# Tuning a minibinder against a tail assembly chaperone

The target is a tail assembly chaperone from Enterobacterales, and the sequence used here may be just one domain of it.

Target sequence: MATKFTLNPKPTFKLSVSIPRPGEDDGVVTLIVRHKTRKQLKDMEDNLKRAAELVDGSADQVDAPLNYLAEIIESWNIDSEYNRDNLALLLENYPRAFDSIVSAYTKELYAVREKNS

Starting minibinder, 93 residues: SEFIDKFKKELKDKPEFKLFPNDNGALIELGVPDEDGGPGDYDYDSSFRVKIKDNKATITLLDSNEEATVSFKNDDDLIKKIIKESREMKARN

Predicted structure:
Amino acid sequence: MATKFTLNPKPTFKLSVSIPRPGEDDGVVTLIVRHKTRKQLKDMEDNLKRAAELVDGSADQVDAPLNYLAEIIESWNIDSEYNRDNLALLLENYPRAFDSIVSAYTKELYAVREKNS
Amino acid sequence: SEFIDKFKKELKDKPEFKLFPNDNGALIELGVPDEDGGPGDYDYDSSFRVKIKDNKATITLLDSNEEATVSFKNDDDLIKKIIKESREMKARN
């Protein structure tokens, strides 16, 4: 089926993310991610900002990056099941994972193609 | 789950497939033999989103957004249909 322009974007799309690893080459992960509107992203960013102002180490502060990514990610091609516990483990084990995923997601969502070429 | 275990079992002799389960279905990768690799090496160049709801499954080839919706009677029927549709969708793209 040919792709045609519609007012309703695809609900999900494929995203390749390069995640830095200590002492290794970057790991490339394929995600299926959900489309978010500008309003939805703003609400998500506001929640993340509000959580950053909480007491250091509180559950709500620690969970905020996880909640942000859980809104975006539907699945992945890592050899562990995609679920909340394993997403938390990814963020715990790879300090750059959150920023790498969000950067790639934002870049693709706004269709910034020239930086990829 | 019992469905995922059955699916993994069916794919044991089909190394061109990789299965990545999630809450409502799976991500599937389908590959071709890797020219520069050894035996059993695949280039997994096609990704499919499988979403299961009620007695229907929607299979989407992510690069083209081509979709197929199938009805299924049971887990075995569903697995066979996902494999068939993935192969057919890849072949025509």
């Amino acid at each position: 089926m040919a792709t045609k322009f519609t007012l309703n974007p695809k609900p999900t799309f494929k995203l390749s993310v390069s995640i830095p690893r200590p002492g290794e080459d970057d790991g490339v992960v394929t995600l299926i991610v959900r489309h978010k509107t500008r309003k939805q992203l703003k609400d998500m960013e506001d929640n993340l900002k509000r959580a950053a102002e909480l007491v250091d180490g509180s559950a709500d502060q620690v969970d905020a990056p996880l909640n942000y990514l859980a809104e975006i990610i539907e699945s992945w091609n890592i050899d562990s099941e995609y679920n909340r516990d394993n997403l938390a483990l990814l963020l715990e084990n790879y300090p750059r994972a959150f920023d790498s995923i969000v950067s790639a997601y934002t870049k693709e969502l706004y269709a910034v193609r020239e930086k990829n070429s | 789950s019992e469905f995922i275990d059955k699916f993994k079992k069916e794919l044991k002799d089909k190394p061109e497939f990789k299965l990545f389960p999630n809450d409502n279905g799976a991500l599937i990768e389908l590959g071709v033999p890797d020219e520069d690799g050894g035996p059993g090496d695949y280039d997994y160049d096609s990704s499919f989103r499988v979403k299961i709801k009620d007695n229907k499954a929607t299979i989407t080839l992510l690069d083209s957004n081509e979709e197929a919706t199938v009805s299924f009677k049971n887990d075995d029927d569903l697995i066979k249909k996902i494999i068939k549709e993935s192969r057919e969708m890849k072949a025509r793209n």

The site on the target is built from strands and their adjoining loops. The strands present nonpolar Phe13, Ile32 and Trp76 among polar Thr12, Lys14, Arg34, Glu74 and Ser75. One loop supplies Lys10, and another supplies Asn77, Ile78, Glu81, Tyr82 and Asn83.

In the starting complex, the binder's Phe20 rests against target Trp76, Asn77 and Ile78, while its Leu27 and Leu62 meet target Ile32. Binder Arg49 forms a hydrogen bond to target Thr12 and a salt bridge to Glu74.

Each candidate is made from the running best and compared with it. All structures and outcomes here come from computation, not from measurement.

## 1. D23E and L62V

Predicted affinity is higher with D23E and L62V, both in binder loops. Asp23 sits near the target's like-charged Glu81, whereas the longer Glu23 lies against target Asn83, which may ease the repulsion. Val62 keeps leucine's contact with target Ile32. Neither replacement can be credited alone, and both enter the running best.

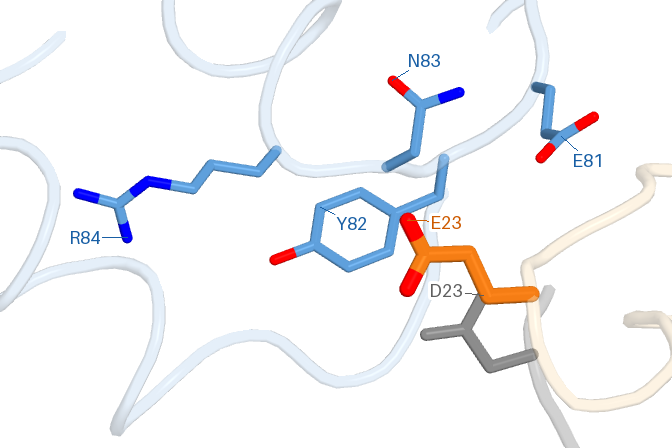
D23E near target Glu81, Tyr82 and Asn83, with the old side chain in gray, the new one in orange and target residues in blue. Throughout, dashed lines are the polar contacts of just the one model drawn; the text goes by what most predictions agree on, which may be fewer bonds.

## 2. N22R and S47N

N22R with S47N is strongly disfavored by the calculation. In the running best, loop residue Asn22 touches target Tyr82, and Ser47 on the third strand hydrogen-bonds to target Lys14. The candidate cannot be placed reliably on the target. Either larger side chain could disturb a close polar fit, and both are dropped.

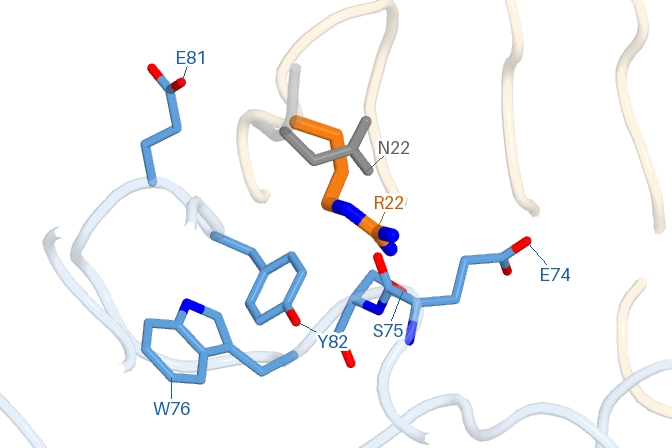
N22R laid onto the earlier design's pose, near target Ser75, Glu81 and Tyr82.

## 3. E23N

E23N is expected to reduce affinity sharply. The binder's Glu23 lies against target Asn83, but with the shorter, neutral asparagine no convincing complex emerges. Lost reach may contribute, although the starting design docks with an equally short aspartate, so length is not the whole explanation. Glu23 stays.

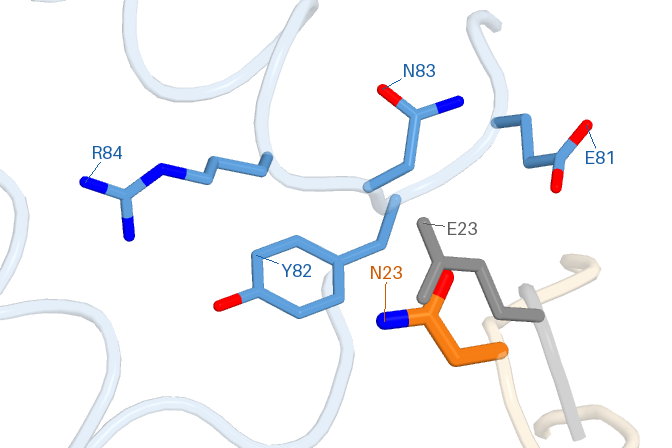
E23N beside target Glu81, Tyr82 and Asn83.

## 4. N22L

N22L is predicted to be very damaging. Binder Asn22 contacts target Tyr82, while the leucine candidate has no dependable binding arrangement. The two side chains are similar in size, which suggests that this loop position needs asparagine's polar amide or its backbone preferences. Asn22 is retained.

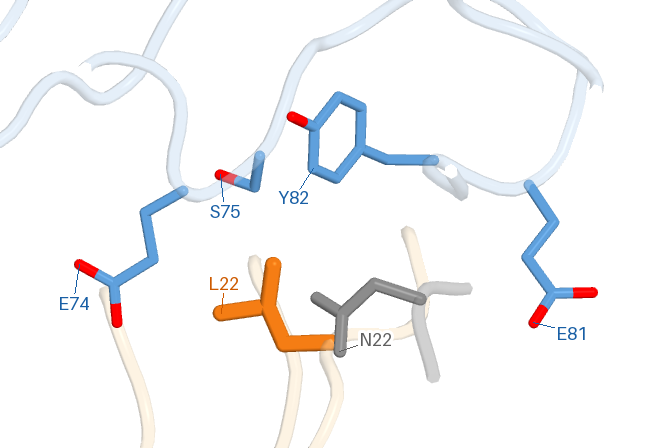
N22L with target Ser75, Glu81 and Tyr82.

## 5. P21Y

With P21Y, predicted affinity is much lower. Pro21, on the binder's first strand, leans on target Glu81 and shares a backbone hydrogen bond with target Tyr82. Tyrosine leaves the binder's placement uncertain and is not kept. Proline's ring may hold the backbone in a shape suited to that bond.

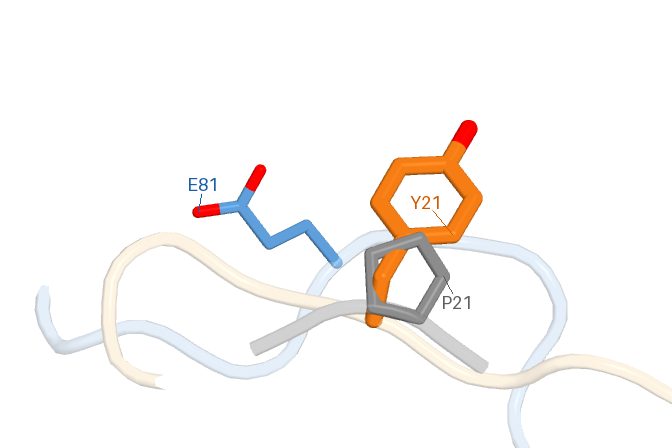
P21Y overlaid on the earlier design's pose, next to target Glu81.

## 6. F20Y and N65D

The calculation favors F20Y with N65D, and this candidate becomes the running best. On the binder's first strand, Tyr20 meets target Asn77 and Ile78 just as phenylalanine does. Binder loop position 65 trades a contact with target Pro11 for a salt bridge to Lys10. That charge pair is a plausible contributor, but the replacements arrive together and other contacts shift too: binder Asp63, for example, loses its salt bridge to target Lys14.

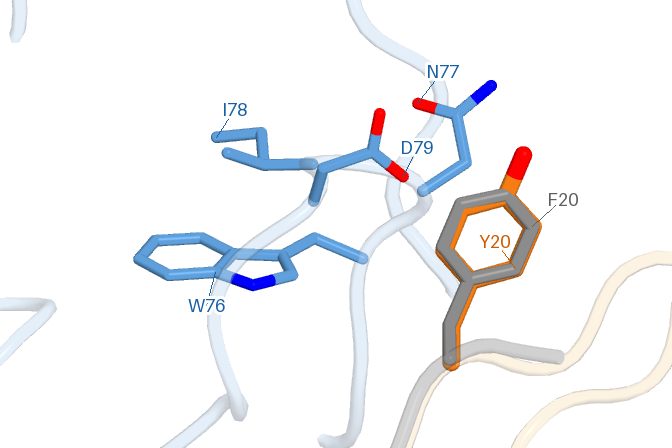
F20Y against target Trp76, Asn77 and Ile78.

## 7. Y20F, N24K and R49Q

Together, Y20F, N24K and R49Q are predicted to be advantageous, and all are carried forward. Binder Phe20 keeps the contacts of tyrosine. In the nearby loop, Asn24 has no steady partner, and Lys24 comes close to the target's like-charged Arg34, hardly an obvious benefit.

On the binder's third strand, Gln49 gives up arginine's bonds to target Thr12 and Glu74, stays against Ile32 and hydrogen-bonds to Ser75. Binder Lys51 takes over the salt bridge to Glu74, while binder Asp65 loses its own to target Lys10. The gain cannot be assigned to any single replacement.

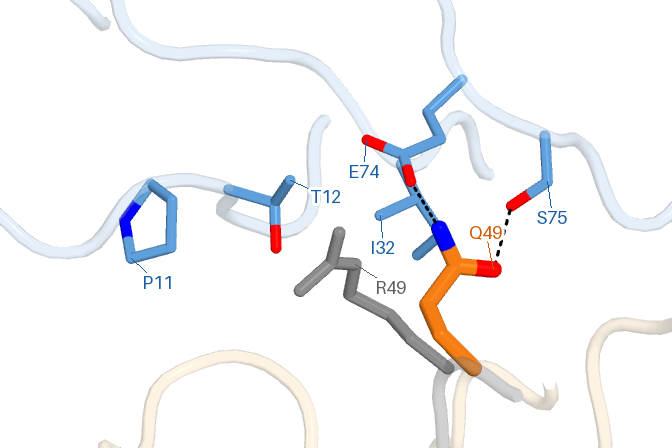
R49Q among target Thr12, Ile32, Glu74 and Ser75.

## 8. D63Y

Predicted affinity is far lower with D63Y. In its binder loop, Asp63 makes hydrogen bonds with target Lys10 and the backbone of Lys14. Tyrosine instead rests against target Lys10 and Phe13, and binder Asp45 also loses a hydrogen bond to Lys14. Ring packing seems a poor substitute for these polar links, even though binder Asp65 regains its salt bridge. Asp63 stays.

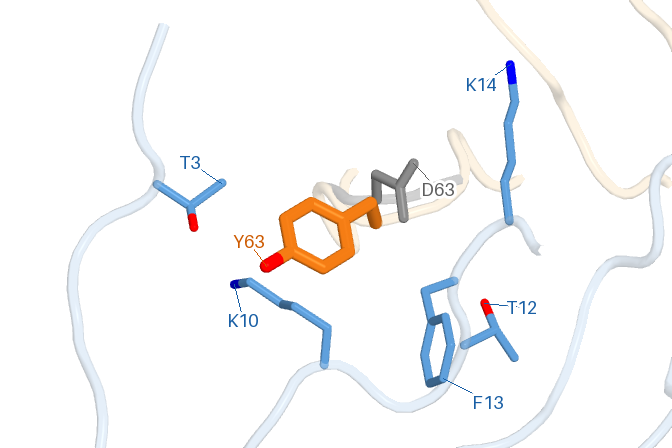
D63Y alongside target Lys10, Phe13 and Lys14.

## 9. Q49N

Q49N is disfavored by the calculation and set aside. Binder Gln49 touches target Ile32 and bonds to Ser75, whereas asparagine, one methylene shorter, turns to target Glu74. Elsewhere, binder Phe20 loses contact with target Ile78, Leu27 with target Trp76, and Glu29 its hydrogen bond to target Asn77. Less nonpolar surface near Ile32 may let the binder settle differently.

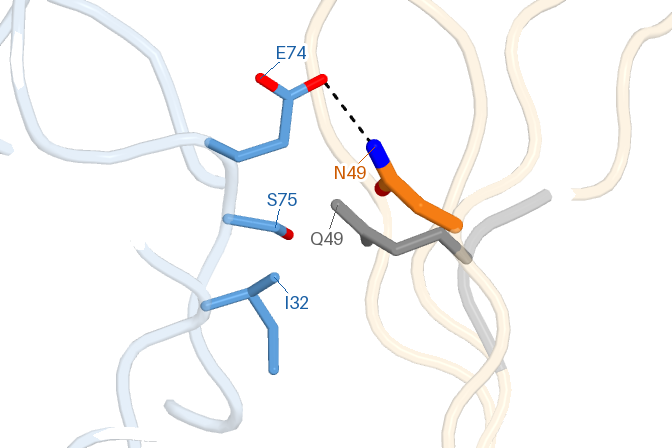
Q49N near target Ile32, Glu74 and Ser75.

## 10. F20D and E23Y

F20D plus E23Y is expected to reduce affinity greatly. Binder Phe20 covers target Asn77 and Ile78, and binder Glu23 reaches target Asn83, but the candidate yields no trustworthy complex. A carboxylate in place of a ring beside Ile78 is probably costly, though the bulky Tyr23 could also be responsible. Neither is adopted.

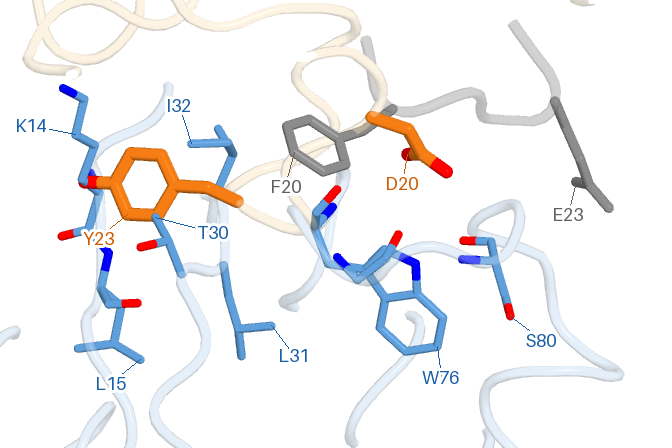
F20D and E23Y laid onto the earlier design's pose, with target Ile32, Trp76, Ile78 and Ser80.

## 11. V62Y

V62Y is expected to enhance affinity and joins the running best. Valine in this binder loop already touches target Phe13, Lys14 and Ile32. Tyrosine preserves those contacts and adds both packing and a hydrogen bond with target Thr12, so a large ring with a polar tip appears to suit this mixed surface. Its binder neighbors engage as well: Asp63 forms a salt bridge to target Lys14, and Ser64 and Asp65 bond to target Lys10.

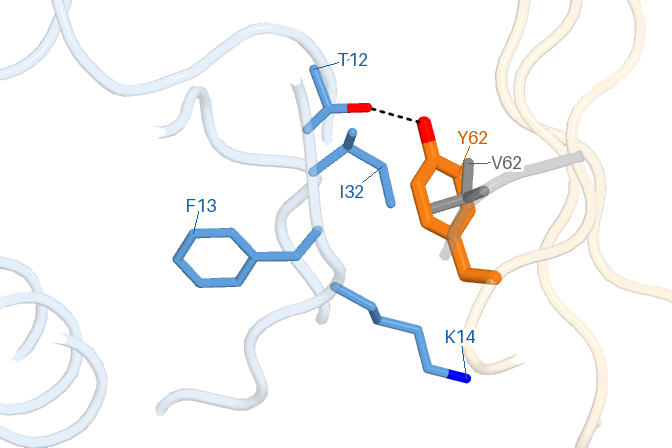
V62Y against target Thr12, Phe13, Lys14 and Ile32.

## 12. F20Y

On its own, F20Y is predicted to be tolerated, with essentially no change. Either ring on the binder lies against target Asn77 and Ile78, and the added hydroxyl finds no new partner. This hints that N65D matters more in candidate 6, although the surrounding sequence differs. The running best keeps Phe20.

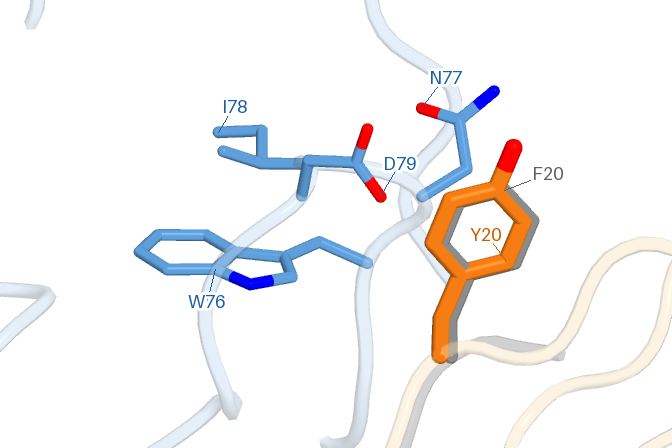
F20Y beside target Asn77, Ile78 and Asp79.

## 13. E29R and D63N

The calculation heavily disfavors E29R with D63N. Glu29, on the binder's second strand, touches and hydrogen-bonds to target Asn77, while binder Asp63 pairs with target Lys14. With one charge reversed and the other removed, the binder finds no reliable position. Either loss could account for this, and both acids are retained.

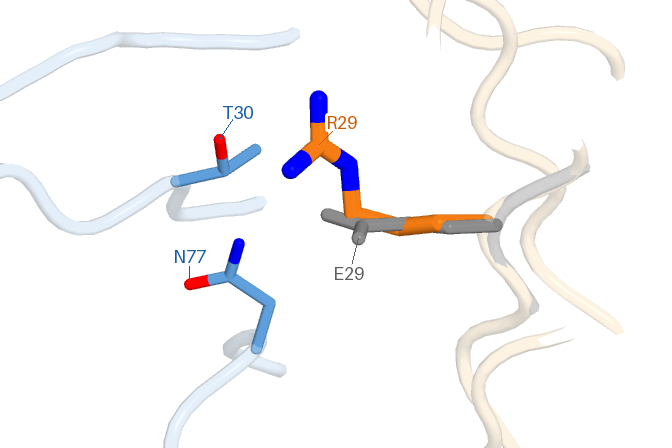
E29R superimposed on the earlier design's pose, near target Thr30 and Asn77.

## 14. N22D and E23D

N22D and E23D give a much lower predicted affinity and are discarded. Binder Asp22 keeps asparagine's contact with target Ser75 but not with Tyr82. Binder Asp23 loses glutamate's contact with target Asn83 and only grazes Glu81 and Tyr82. The loop seems to fit less closely, and extra negative charge near target Glu81 may add to the cost.

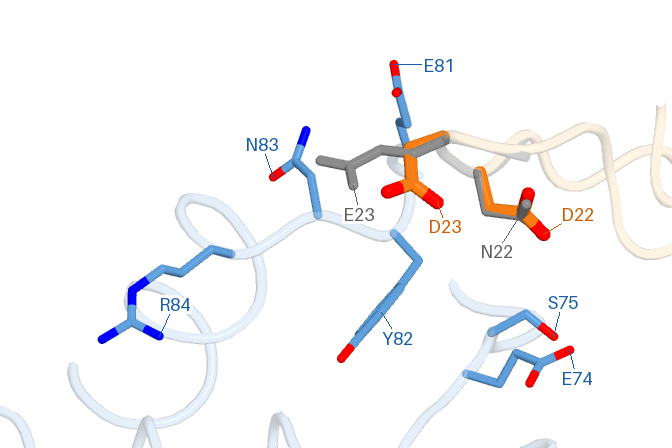
N22D and E23D with target Ser75, Glu81, Tyr82 and Asn83.

## 15. E29D

E29D is predicted to be highly damaging. Aspartate keeps the charge and the hydrogen bond to target Asn77, but loses glutamate's packing against that residue. Binder Ser64 also loses its backbone hydrogen bond to target Lys10. Glutamate's extra methylene may let it bond to Asn77 without pulling the rest of the interface out of place, and Glu29 stays.

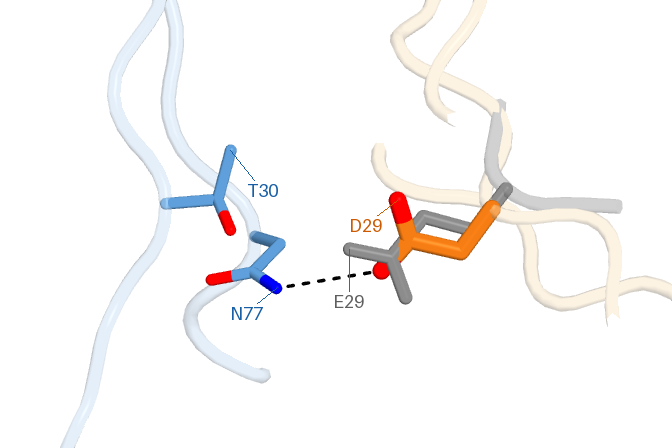
E29D next to target Thr30 and Asn77.

## 16. P21I and D65F

Combining P21I and D65F is expected to reduce affinity steeply. Binder Pro21 makes the backbone hydrogen bond with target Tyr82, and binder Asp65 touches target Thr3 and pairs with Lys10. The candidate has no well-defined complex, so the loss of proline's rigidity cannot be separated from the loss of the charge. The running best is unchanged.

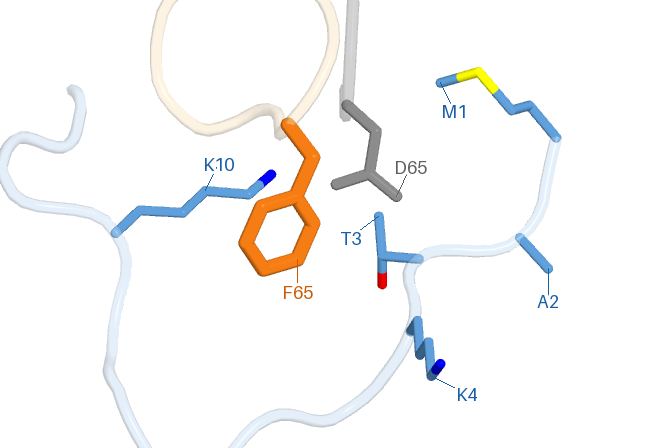
D65F laid onto the earlier design's pose, near target Thr3, Lys4 and Lys10.

## 17. E29G

E29G is strongly disfavored by the calculation and is not kept. Glycine removes the binder side chain that meets target Asn77, and the docking becomes uncertain. Its flexibility may also loosen the second strand. Together with E29D, this points to a need for glutamate's full reach.

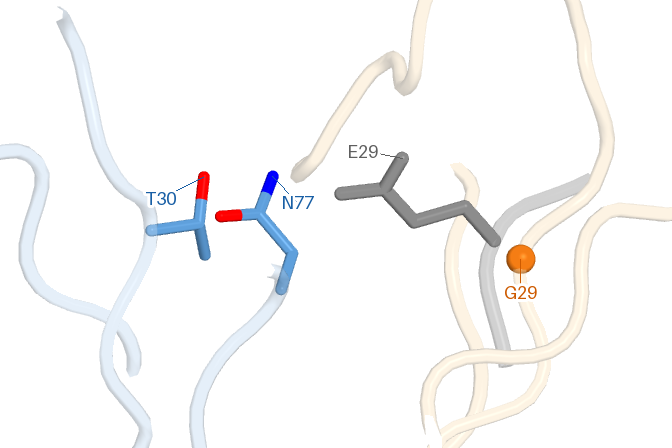
E29G overlaid on the earlier design's pose, beside target Thr30 and Asn77.

## 18. Q49L

Predicted affinity is higher with Q49L, which is carried forward. Binder Gln49 now hydrogen-bonds to target Glu74 and Ser75, whereas leucine merely brushes those residues and Ile32, so its own contacts do not explain the gain. The effect may be indirect: leucine suits a strand, and binder Asn22 picks up a hydrogen bond to Ser75. That bond also appears with Q49N, however, so it cannot be enough alone.

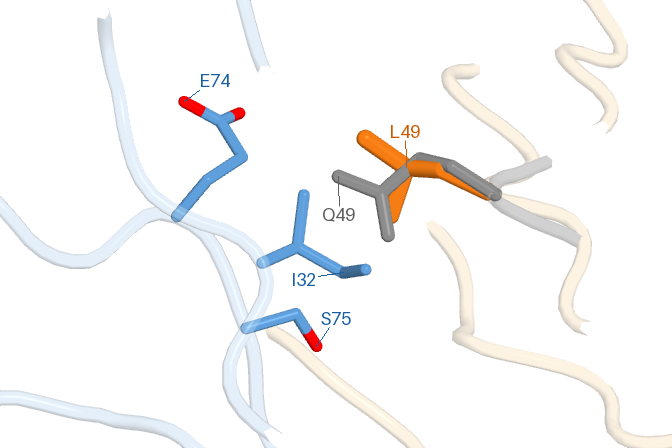
Q49L among target Ile32, Glu74 and Ser75.

## The best design

Candidate 18 is the best overall, with a predicted affinity far higher than that of the start and a confidently modelled interface. It differs from the start by D23E, N24K, R49L, L62Y and N65D.

Final sequence: SEFIDKFKKELKDKPEFKLFPNEKGALIELGVPDEDGGPGDYDYDSSFLVKIKDNKATITLYDSDEEATVSFKNDDDLIKKIIKESREMKARN

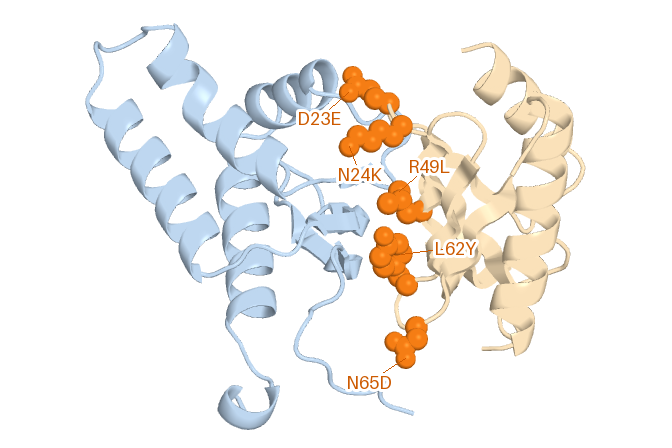
The final complex, with the target in pale blue, the binder in pale orange and side chains that differ from the start as orange spheres.

## What this target wants from a binder

The predictions favor aromatic rings at binder positions 20 and 62. Phenylalanine and tyrosine serve about equally at 20, against target Asn77 and Ile78, while tyrosine at 62 spans target Thr12, Phe13, Lys14 and Ile32. Binder Leu27 adds packing on target Ile32 and Trp76, though it is never varied. At binder position 49, leucine is favored over glutamine, and glutamine over asparagine.

Around these, the calculation prefers closely fitted side chains and backbone: binder Pro21 at target Tyr82, Asn22 at target Ser75, Glu23 at target Asn83 and Glu29 at target Asn77. Complementary charges complete the modelled interface, with binder Asp63 and Asp65 facing target Lys14 and Lys10, and binder Lys24 and Lys51 facing target Glu74.

The predictions argue against shortening binder Glu29, putting tyrosine in place of Pro21 or Asp63, and using leucine at 22 or asparagine at 23. An acid at 20 and a ring at 65 also look unpromising, although each is seen only alongside another replacement.